A tyrosine on a helix lies in the middle of this binding site, with a tryptophan off to one side. The target is a PadR N-terminal domain-containing transcription regulator from the Terrabacteria group, and the binder is a nanobody.

Target sequence: MNLSTLMILGLLASHGPSHGHQLRRTAEQTDVGKWGGVNVGALYRELGQLEKEGLIEPLRTEQVGKRPERTVYSITEAGRQEFGRLREQAIGELHFGVDPFQVALLFGRTEDRAELQRLLDKRKQVIEATIGYIKAESAELEEAQRIGPLDVALFRRRIMQLETELSWHSELDRLLNPSA

Starting nanobody: QVQLQESGGGLVQAGGSLRLSCAASGRTSSIRETGWYRQAPGKEREFVATIIRSKTTHYADSVKGRFTISRDNAKNTVYLQMNSLKPEDTAVYYCAALPIEPDPDDGDEIVTGLYWGQGTQVTVSS

The two are predicted to dock like this:
Amino acid sequence: MNLSTLMILGLLASHGPSHGHQLRRTAEQTDVGKWGGVNVGALYRELGQLEKEGLIEPLRTEQVGKRPERTVYSITEAGRQEFGRLREQAIGELHFGVDPFQVALLFGRTEDRAELQRLLDKRKQVIEATIGYIKAESAELEEAQRIGPLDVALFRRRIMQLETELSWHSELDRLLNPSA
Amino acid sequence: QVQLQESGGGLVQAGGSLRLSCAASGRTSSIRETGWYRQAPGKEREFVATIIRSKTTHYADSVKGRFTISRDNAKNTVYLQMNSLKPEDTAVYYCAALPIEPDPDDGDEIVTGLYWGQGTQVTVSS
Repeated sequence: MNLSTLMILGLLASHGPSHGHQLRRTAEQTDVGKWGGVNVGALYRELGQLEKEGLIEPLRTEQVGKRPERTVYSITEAGRQEFGRLREQAIGELHFGVDPFQVALLFGRTEDRAELQRLLDKRKQVIEATIGYIKAESAELEEAQRIGPLDVALFRRRIMQLETELSWHSELDRLLNPSA
Repeated sequence: QVQLQESGGGLVQAGGSLRLSCAASGRTSSIRETGWYRQAPGKEREFVATIIRSKTTHYADSVKGRFTISRDNAKNTVYLQMNSLKPEDTAVYYCAALPIEPDPDDGDEIVTGLYWGQGTQVTVSS
């Protein structure tokens, strides 16, 4: 599934006609744009292909002050239909991600338990600090009305995932130190 | 690398006040959040307060209304004003800074670790 296509069509369907800079700025404020595997810095590379496919169309060209001209795009009826299809597919699929920590832990040296524990403790500290950061960041965006309720729900989901990771770390600590 | 130096700890009577400082030096441009944590003897380190670059703050419930975190960008310094101190606030207080940088390959933000200061002792006598 092309996540950039799904993101661009979703933004245009929900926010109306936009140029590439507006799409990027909106996406950057979301959990998906920050950590969801969508390259928000390259979203506008996809606009030309989506126009060629008839999923979006140029509505007008704008220029504000001394800035370069910007093409404002609108989603087409074909674009709305494709968005509906992709959205249904994305909700119906379950995807599993792989991260470097999983591989590193799998091949960790069990005979050097002090070093492993030191590294795991550092990881927990990073997770705790990241939870605090996401709470502050998402609260600021919500108070400024820069994000909607589903964006807030996705930030909340990220926090819950990180809190679950801390709980799993407690289970791993007990596994590695059974004499408690 | 980033270096953090805490100061302002000490001994104070219950009901008193202290102001902690955390001065950052080195490559500080990647820091998105600075926070205070504390660890009492025999207990796990716990979150106290945090401030992000835009100065939005967040506090642990146990310190809300008594502690205030603030930031002086010109000095690269974060402060923790602690009022109405209680004996249960006795701990070593640590400053921590969270760097976040974009991945050069895909632009996703990476939390690259966490920088810590050495800690400063706060003791609240009954």

All structures and outcomes here are predictions from a structural model, unverified by measurement. Numbering runs sequentially along each chain. Every swap is made in the binder, and each mutant is compared with the parent sequence, the best design so far.

## Position 32

Binder R32, in CDR1, rests against target Y133. What does R to V at position 32 do?

Predicted binding is essentially unchanged, and the parent sequence stays. Valine still meets Y133, suggesting that a nonpolar contact is enough.

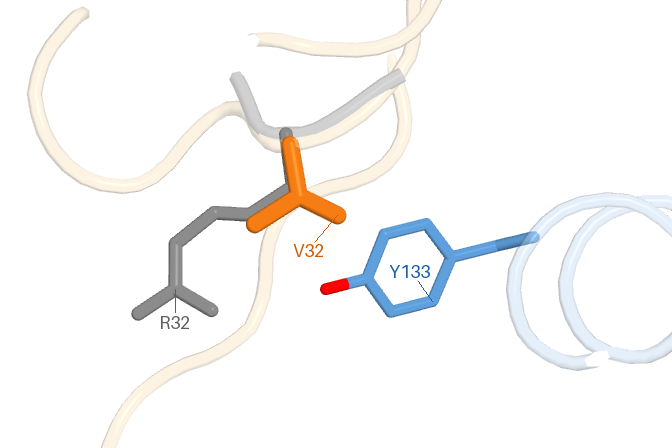
R to V at position 32, with the old side chain gray, the new one orange and target Y133 blue. Here and below, any dashes link polar atoms that lie close in one sampled model; the discussion ignores those that don't recur across predictions.

## Position 114

Binder L114, in CDR3, lies against target Q125 and A129. How does L to R at position 114 fare?

It scores far below the parent sequence, with no reliable placement on the target. A long, charged side chain probably suits this small hydrophobic contact poorly.

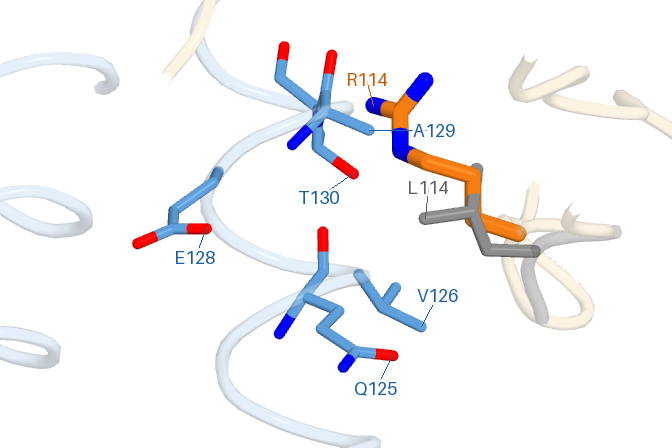
L to R at position 114, overlaid on the parent pose near target Q125 and A129.

## Positions 32 and 98

Binder R32 touches target Y133, while L98, in CDR3, touches A129 and Y133. What follows from R to V at position 32 with L to T at position 98?

Predicted binding is much weaker, and the binding geometry is uncertain. Since V32 alone is tolerated, the likely cause is losing leucine's hydrophobic reach.

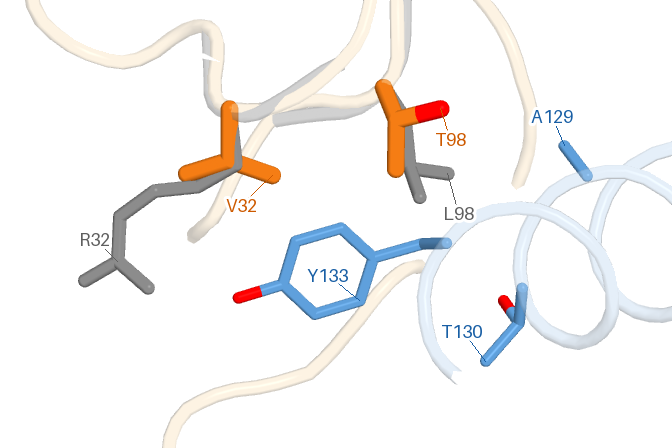
R to V at position 32 and L to T at position 98, overlaid on the parent pose near target A129 and Y133.

## Positions 56 and 100

Binder T56, in CDR2, grazes target A136 and E140, and I100, in CDR3, meets Y133. What about T to Y at position 56 with I to L at position 100?

This is a far poorer predicted binder, without a dependable pose. Tyrosine may crowd the helix, or leucine may fit Y133 less well; the effects cannot be separated.

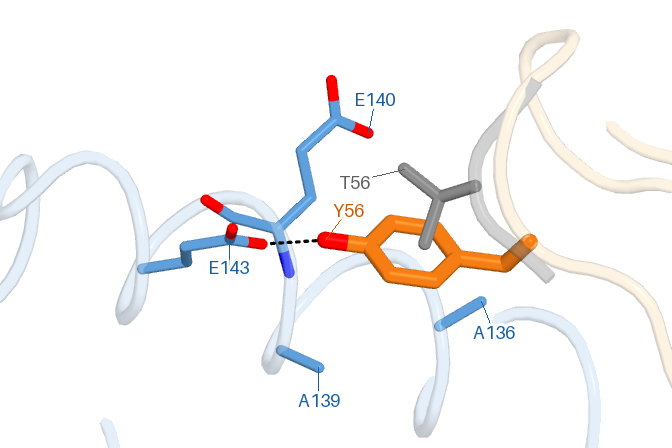
T to Y at position 56, near target A136 and E140.

## Position 107

Binder G107, in CDR3, has no consistent target contact. Does G to D at position 107 matter?

The mutant scores below the parent sequence and cannot be placed reliably. Contacts do not explain this, though the loop may need glycine's flexibility.

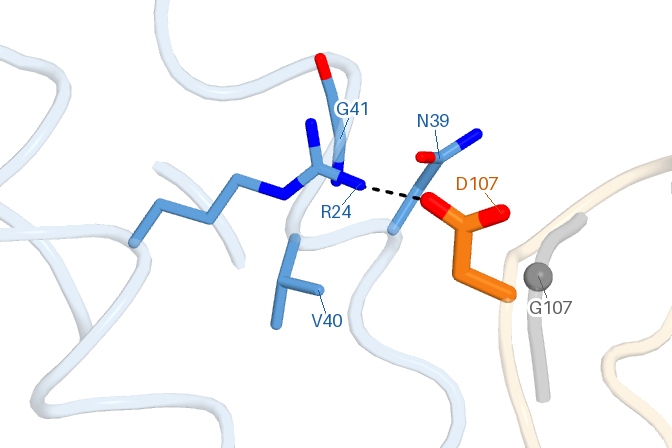
G to D at position 107, near target R24 and N39.

## Position 52

Binder I52, in CDR2, sits against target Y133 and A136. What comes of I to N at position 52?

Predicted binding is weaker, and no clear pose emerges. A polar amide is probably a poor partner for the aromatic ring and alanine's methyl group.

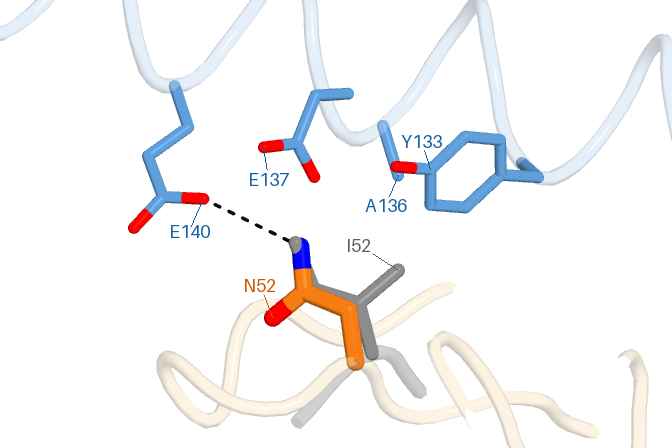
I to N at position 52, near target Y133 and A136.

## Position 108

Binder D108, in CDR3, leans on target W35. How does D to N at position 108 compare?

It is a better predicted binder and becomes the parent sequence. N108 keeps the W35 contact and hydrogen-bonds to the backbone of target G37, although binder W116 loses its packing against target Q125. A neutral side chain may settle here more easily than a carboxylate.

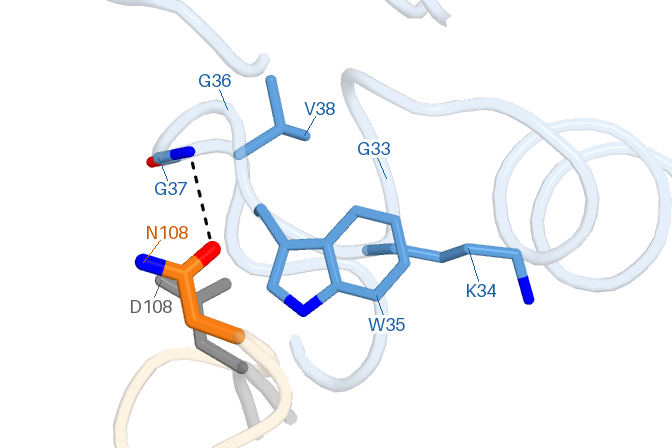
D to N at position 108, near target W35 and G37.

## Position 32 again

Binder R32 now hydrogen-bonds to target Y133 as well as resting on it. What does R to T at position 32 do?

The mutant scores far below the parent sequence, and its pose is unresolved. Similarly sized valine is tolerated in the earlier background, so threonine's polarity may be responsible, though the lost hydrogen bond could also matter.

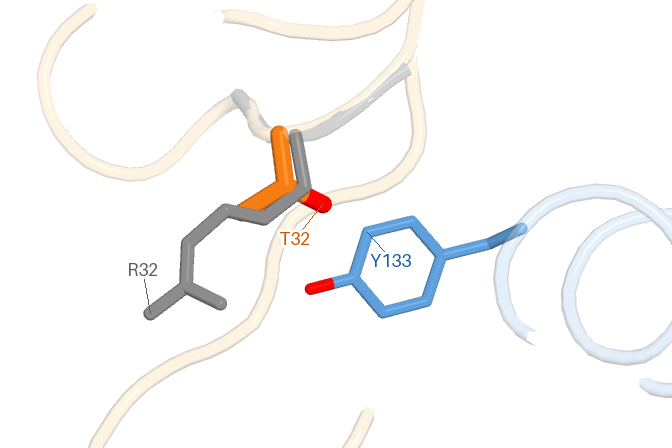
R to T at position 32, beside target Y133.

## Positions 52 and 114

Binder I52 contacts target Y133 and A136, and L114 contacts Q125 and A129. How do I to L at position 52 and L to H at position 114 fare together?

Predicted binding is far weaker, with no trustworthy pose. Altered branching, histidine's polarity or both could disturb the hydrophobic fit.

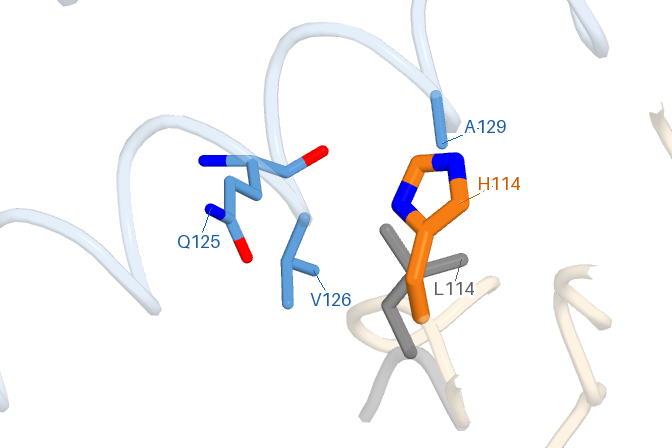
L to H at position 114, overlaid on the parent pose near target Q125 and A129.

## Position 111

Binder V111, in CDR3, nestles against target V126. What follows from V to Y at position 111?

The result is a much poorer predicted binder that the model cannot place with confidence. The ring is probably too large for this space.

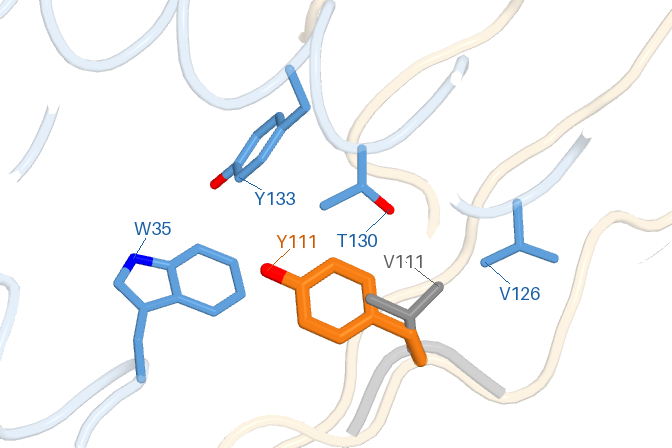
V to Y at position 111, near target W35, V126 and T130.

## Position 56

In the current parent sequence, binder T56 hydrogen-bonds to target E140. What does T to G at position 56 do?

Predicted binding is stronger, and the swap is carried forward. G56 bonds to E140 through its backbone, while binder T50 gains contact with target G132, and binder H58 with K135 and A136. Removing the side chain may let CDR2 lie closer to the helix.

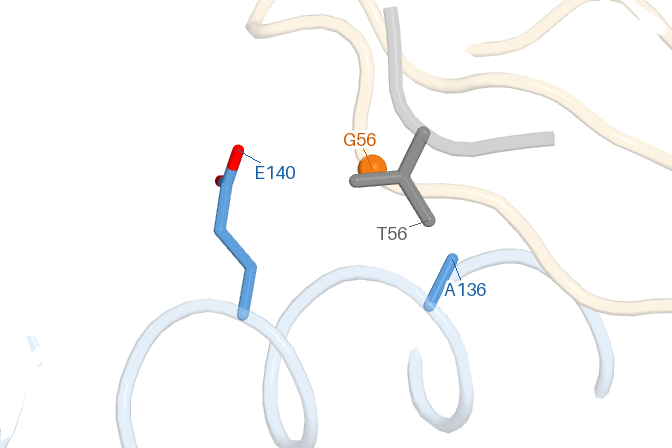
T to G at position 56, near target A136 and E140.

## Position 100

Binder I100 presses against target Y133. How does I to R at position 100 compare?

It scores far below the parent sequence. Arginine reaches both W35 and Y133 on the target, but binder L98 loses its Y133 contact. A bulky, charged group seems to disrupt this hydrophobic cluster.

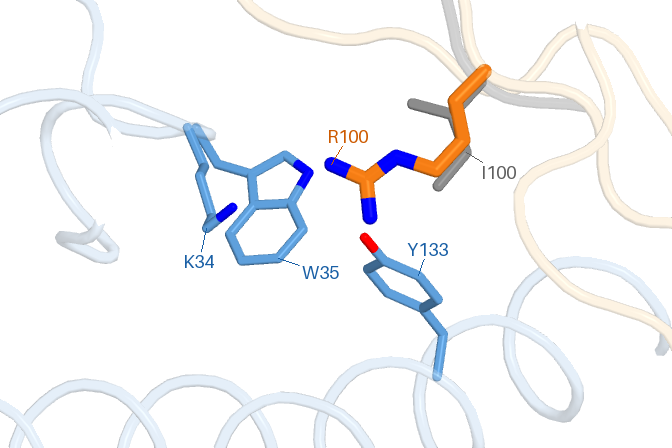
I to R at position 100, near target W35 and Y133.

## Positions 52 and 111

Binder I52 touches target Y133, A136 and E137, and V111 touches V126. What comes of I to K at position 52 with V to H at position 111?

This is a poorer predicted binder. K52 keeps those contacts and adds a salt bridge to target E140, while H111 shifts to target T130 and hydrogen-bonds to it. However, binder R32 and L98 leave Y133, and G56 loses its E140 bond. These losses apparently outweigh the gains, though neither swap is isolated.

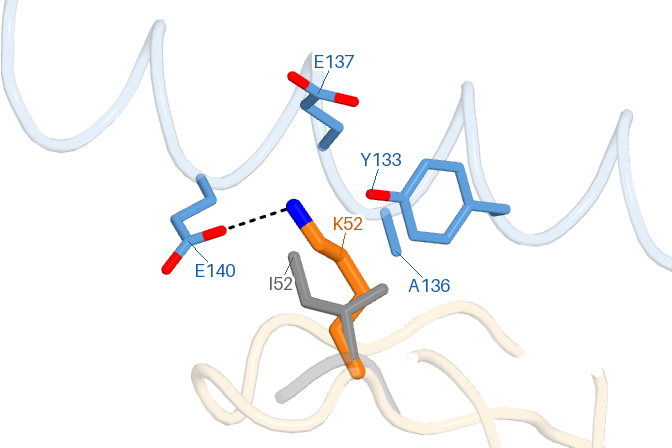
I to K at position 52, near target Y133, A136, E137 and E140.

## Positions 33 and 109

Binder E33, in CDR1, touches target Y133. E109, in CDR3, contacts target K34 and W35 and pairs backbone to backbone with K34. What about E to A at position 33 with E to S at position 109?

The mutant scores above the parent sequence and replaces it. A33 still meets Y133. S109 keeps the pairing and the W35 contact and adds a hydrogen bond to K34's backbone, while binder I100 now reaches W35. The added bond or the removal of two charges may help, but neither swap can be credited alone.

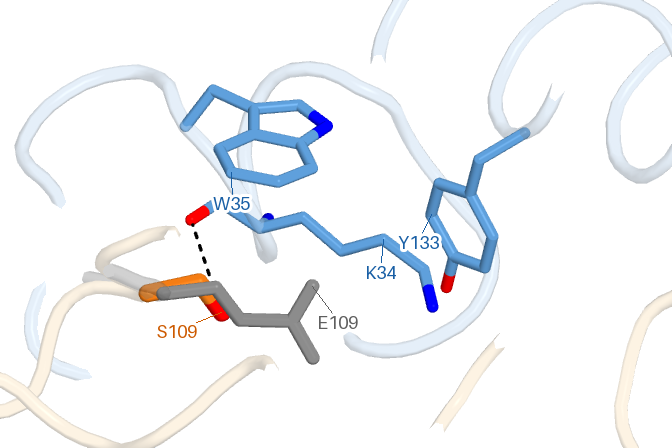
E to S at position 109, near target K34 and W35.

## Positions 54 and 114

Binder S54, in CDR2, hydrogen-bonds to target E140, and L114 covers Q125 and A129. What do S to H at position 54 and L to S at position 114 do together?

Predicted binding is weaker. H54 only brushes E140, and S114 shifts to target V126. Binder L98 and N108 pick up target T130 and G36 respectively, but R32 leaves Y133, and G56 and N108 lose their hydrogen bonds. Either swap could be unseating the binder.

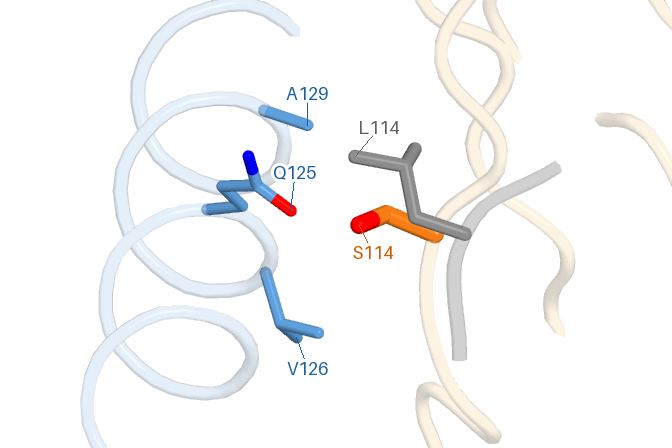
L to S at position 114, near target Q125, V126 and A129.

## Position 108 again

Binder N108 touches target G37 and hydrogen-bonds to its backbone. How does N to T at position 108 fare?

It scores about level with the parent sequence, which is retained. T108 touches G37 without the bond, and binder S109 loses its backbone pairing with target K34. Neutrality may therefore matter more here than asparagine's particular bond.

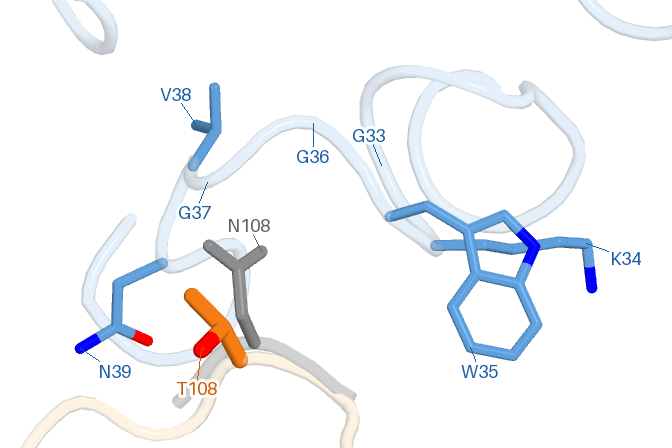
N to T at position 108, near target K34, W35 and G37.

## Positions 98 and 100

Binder L98 contacts target A129 and Y133, and I100 spans W35 and Y133. What follows from L to D at position 98 with I to V at position 100?

Predicted binding is much weaker, with no settled pose. Burying aspartate's charge is a plausible cause, although valine's shorter reach may contribute.

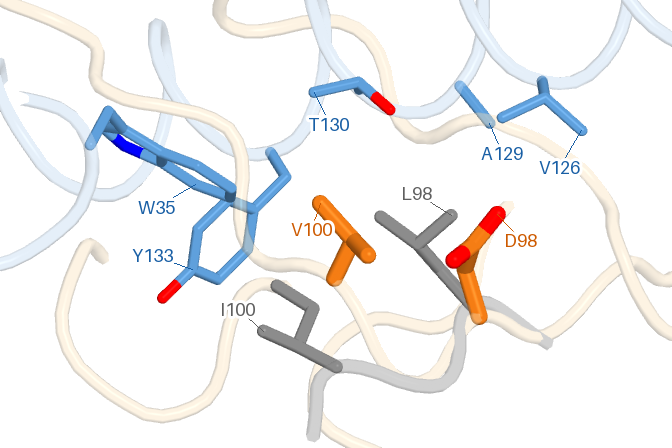
L to D at position 98 and I to V at position 100, overlaid on the parent pose near target W35, A129 and Y133.

## What the predictions favor

The best design carries A33, G56, N108 and S109. It is a far better predicted binder than the start, and its interface is modelled with moderate confidence.

Final nanobody: QVQLQESGGGLVQAGGSLRLSCAASGRTSSIRATGWYRQAPGKEREFVATIIRSKGTHYADSVKGRFTISRDNAKNTVYLQMNSLKPEDTAVYYCAALPIEPDPDDGNSIVTGLYWGQGTQVTVSS

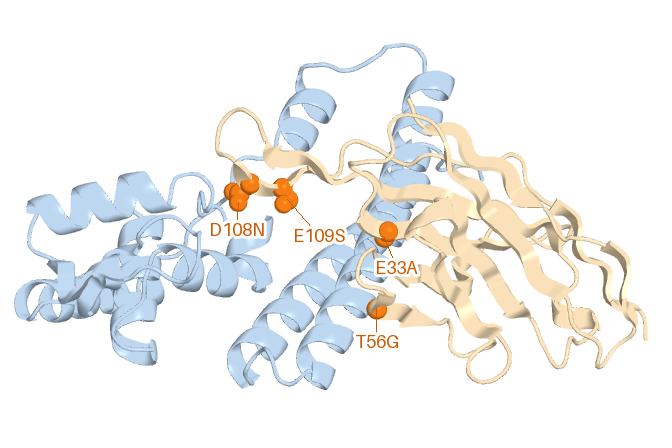
The final complex, with the target pale blue, the binder pale orange and side chains that differ from the start as orange spheres.

The predictions favor aliphatic side chains at the core: binder I52, L98 and I100 around target Y133, V111 against W35 and V126, and L114 against Q125 and A129. Binder position 32 accepts arginine or, in the starting background, valine.

At the edges, they favor small or neutral residues: binder S54 and G56 bonding to target E140, asparagine or threonine at 108 beside G37, and A33 and S109, tested only as a pair, beside Y133 and K34. Glycine is best kept at 107. They disfavor charged or polar swaps in the core, threonine at 32 and rings at 111, even where a mutant gains a salt bridge or hydrogen bond.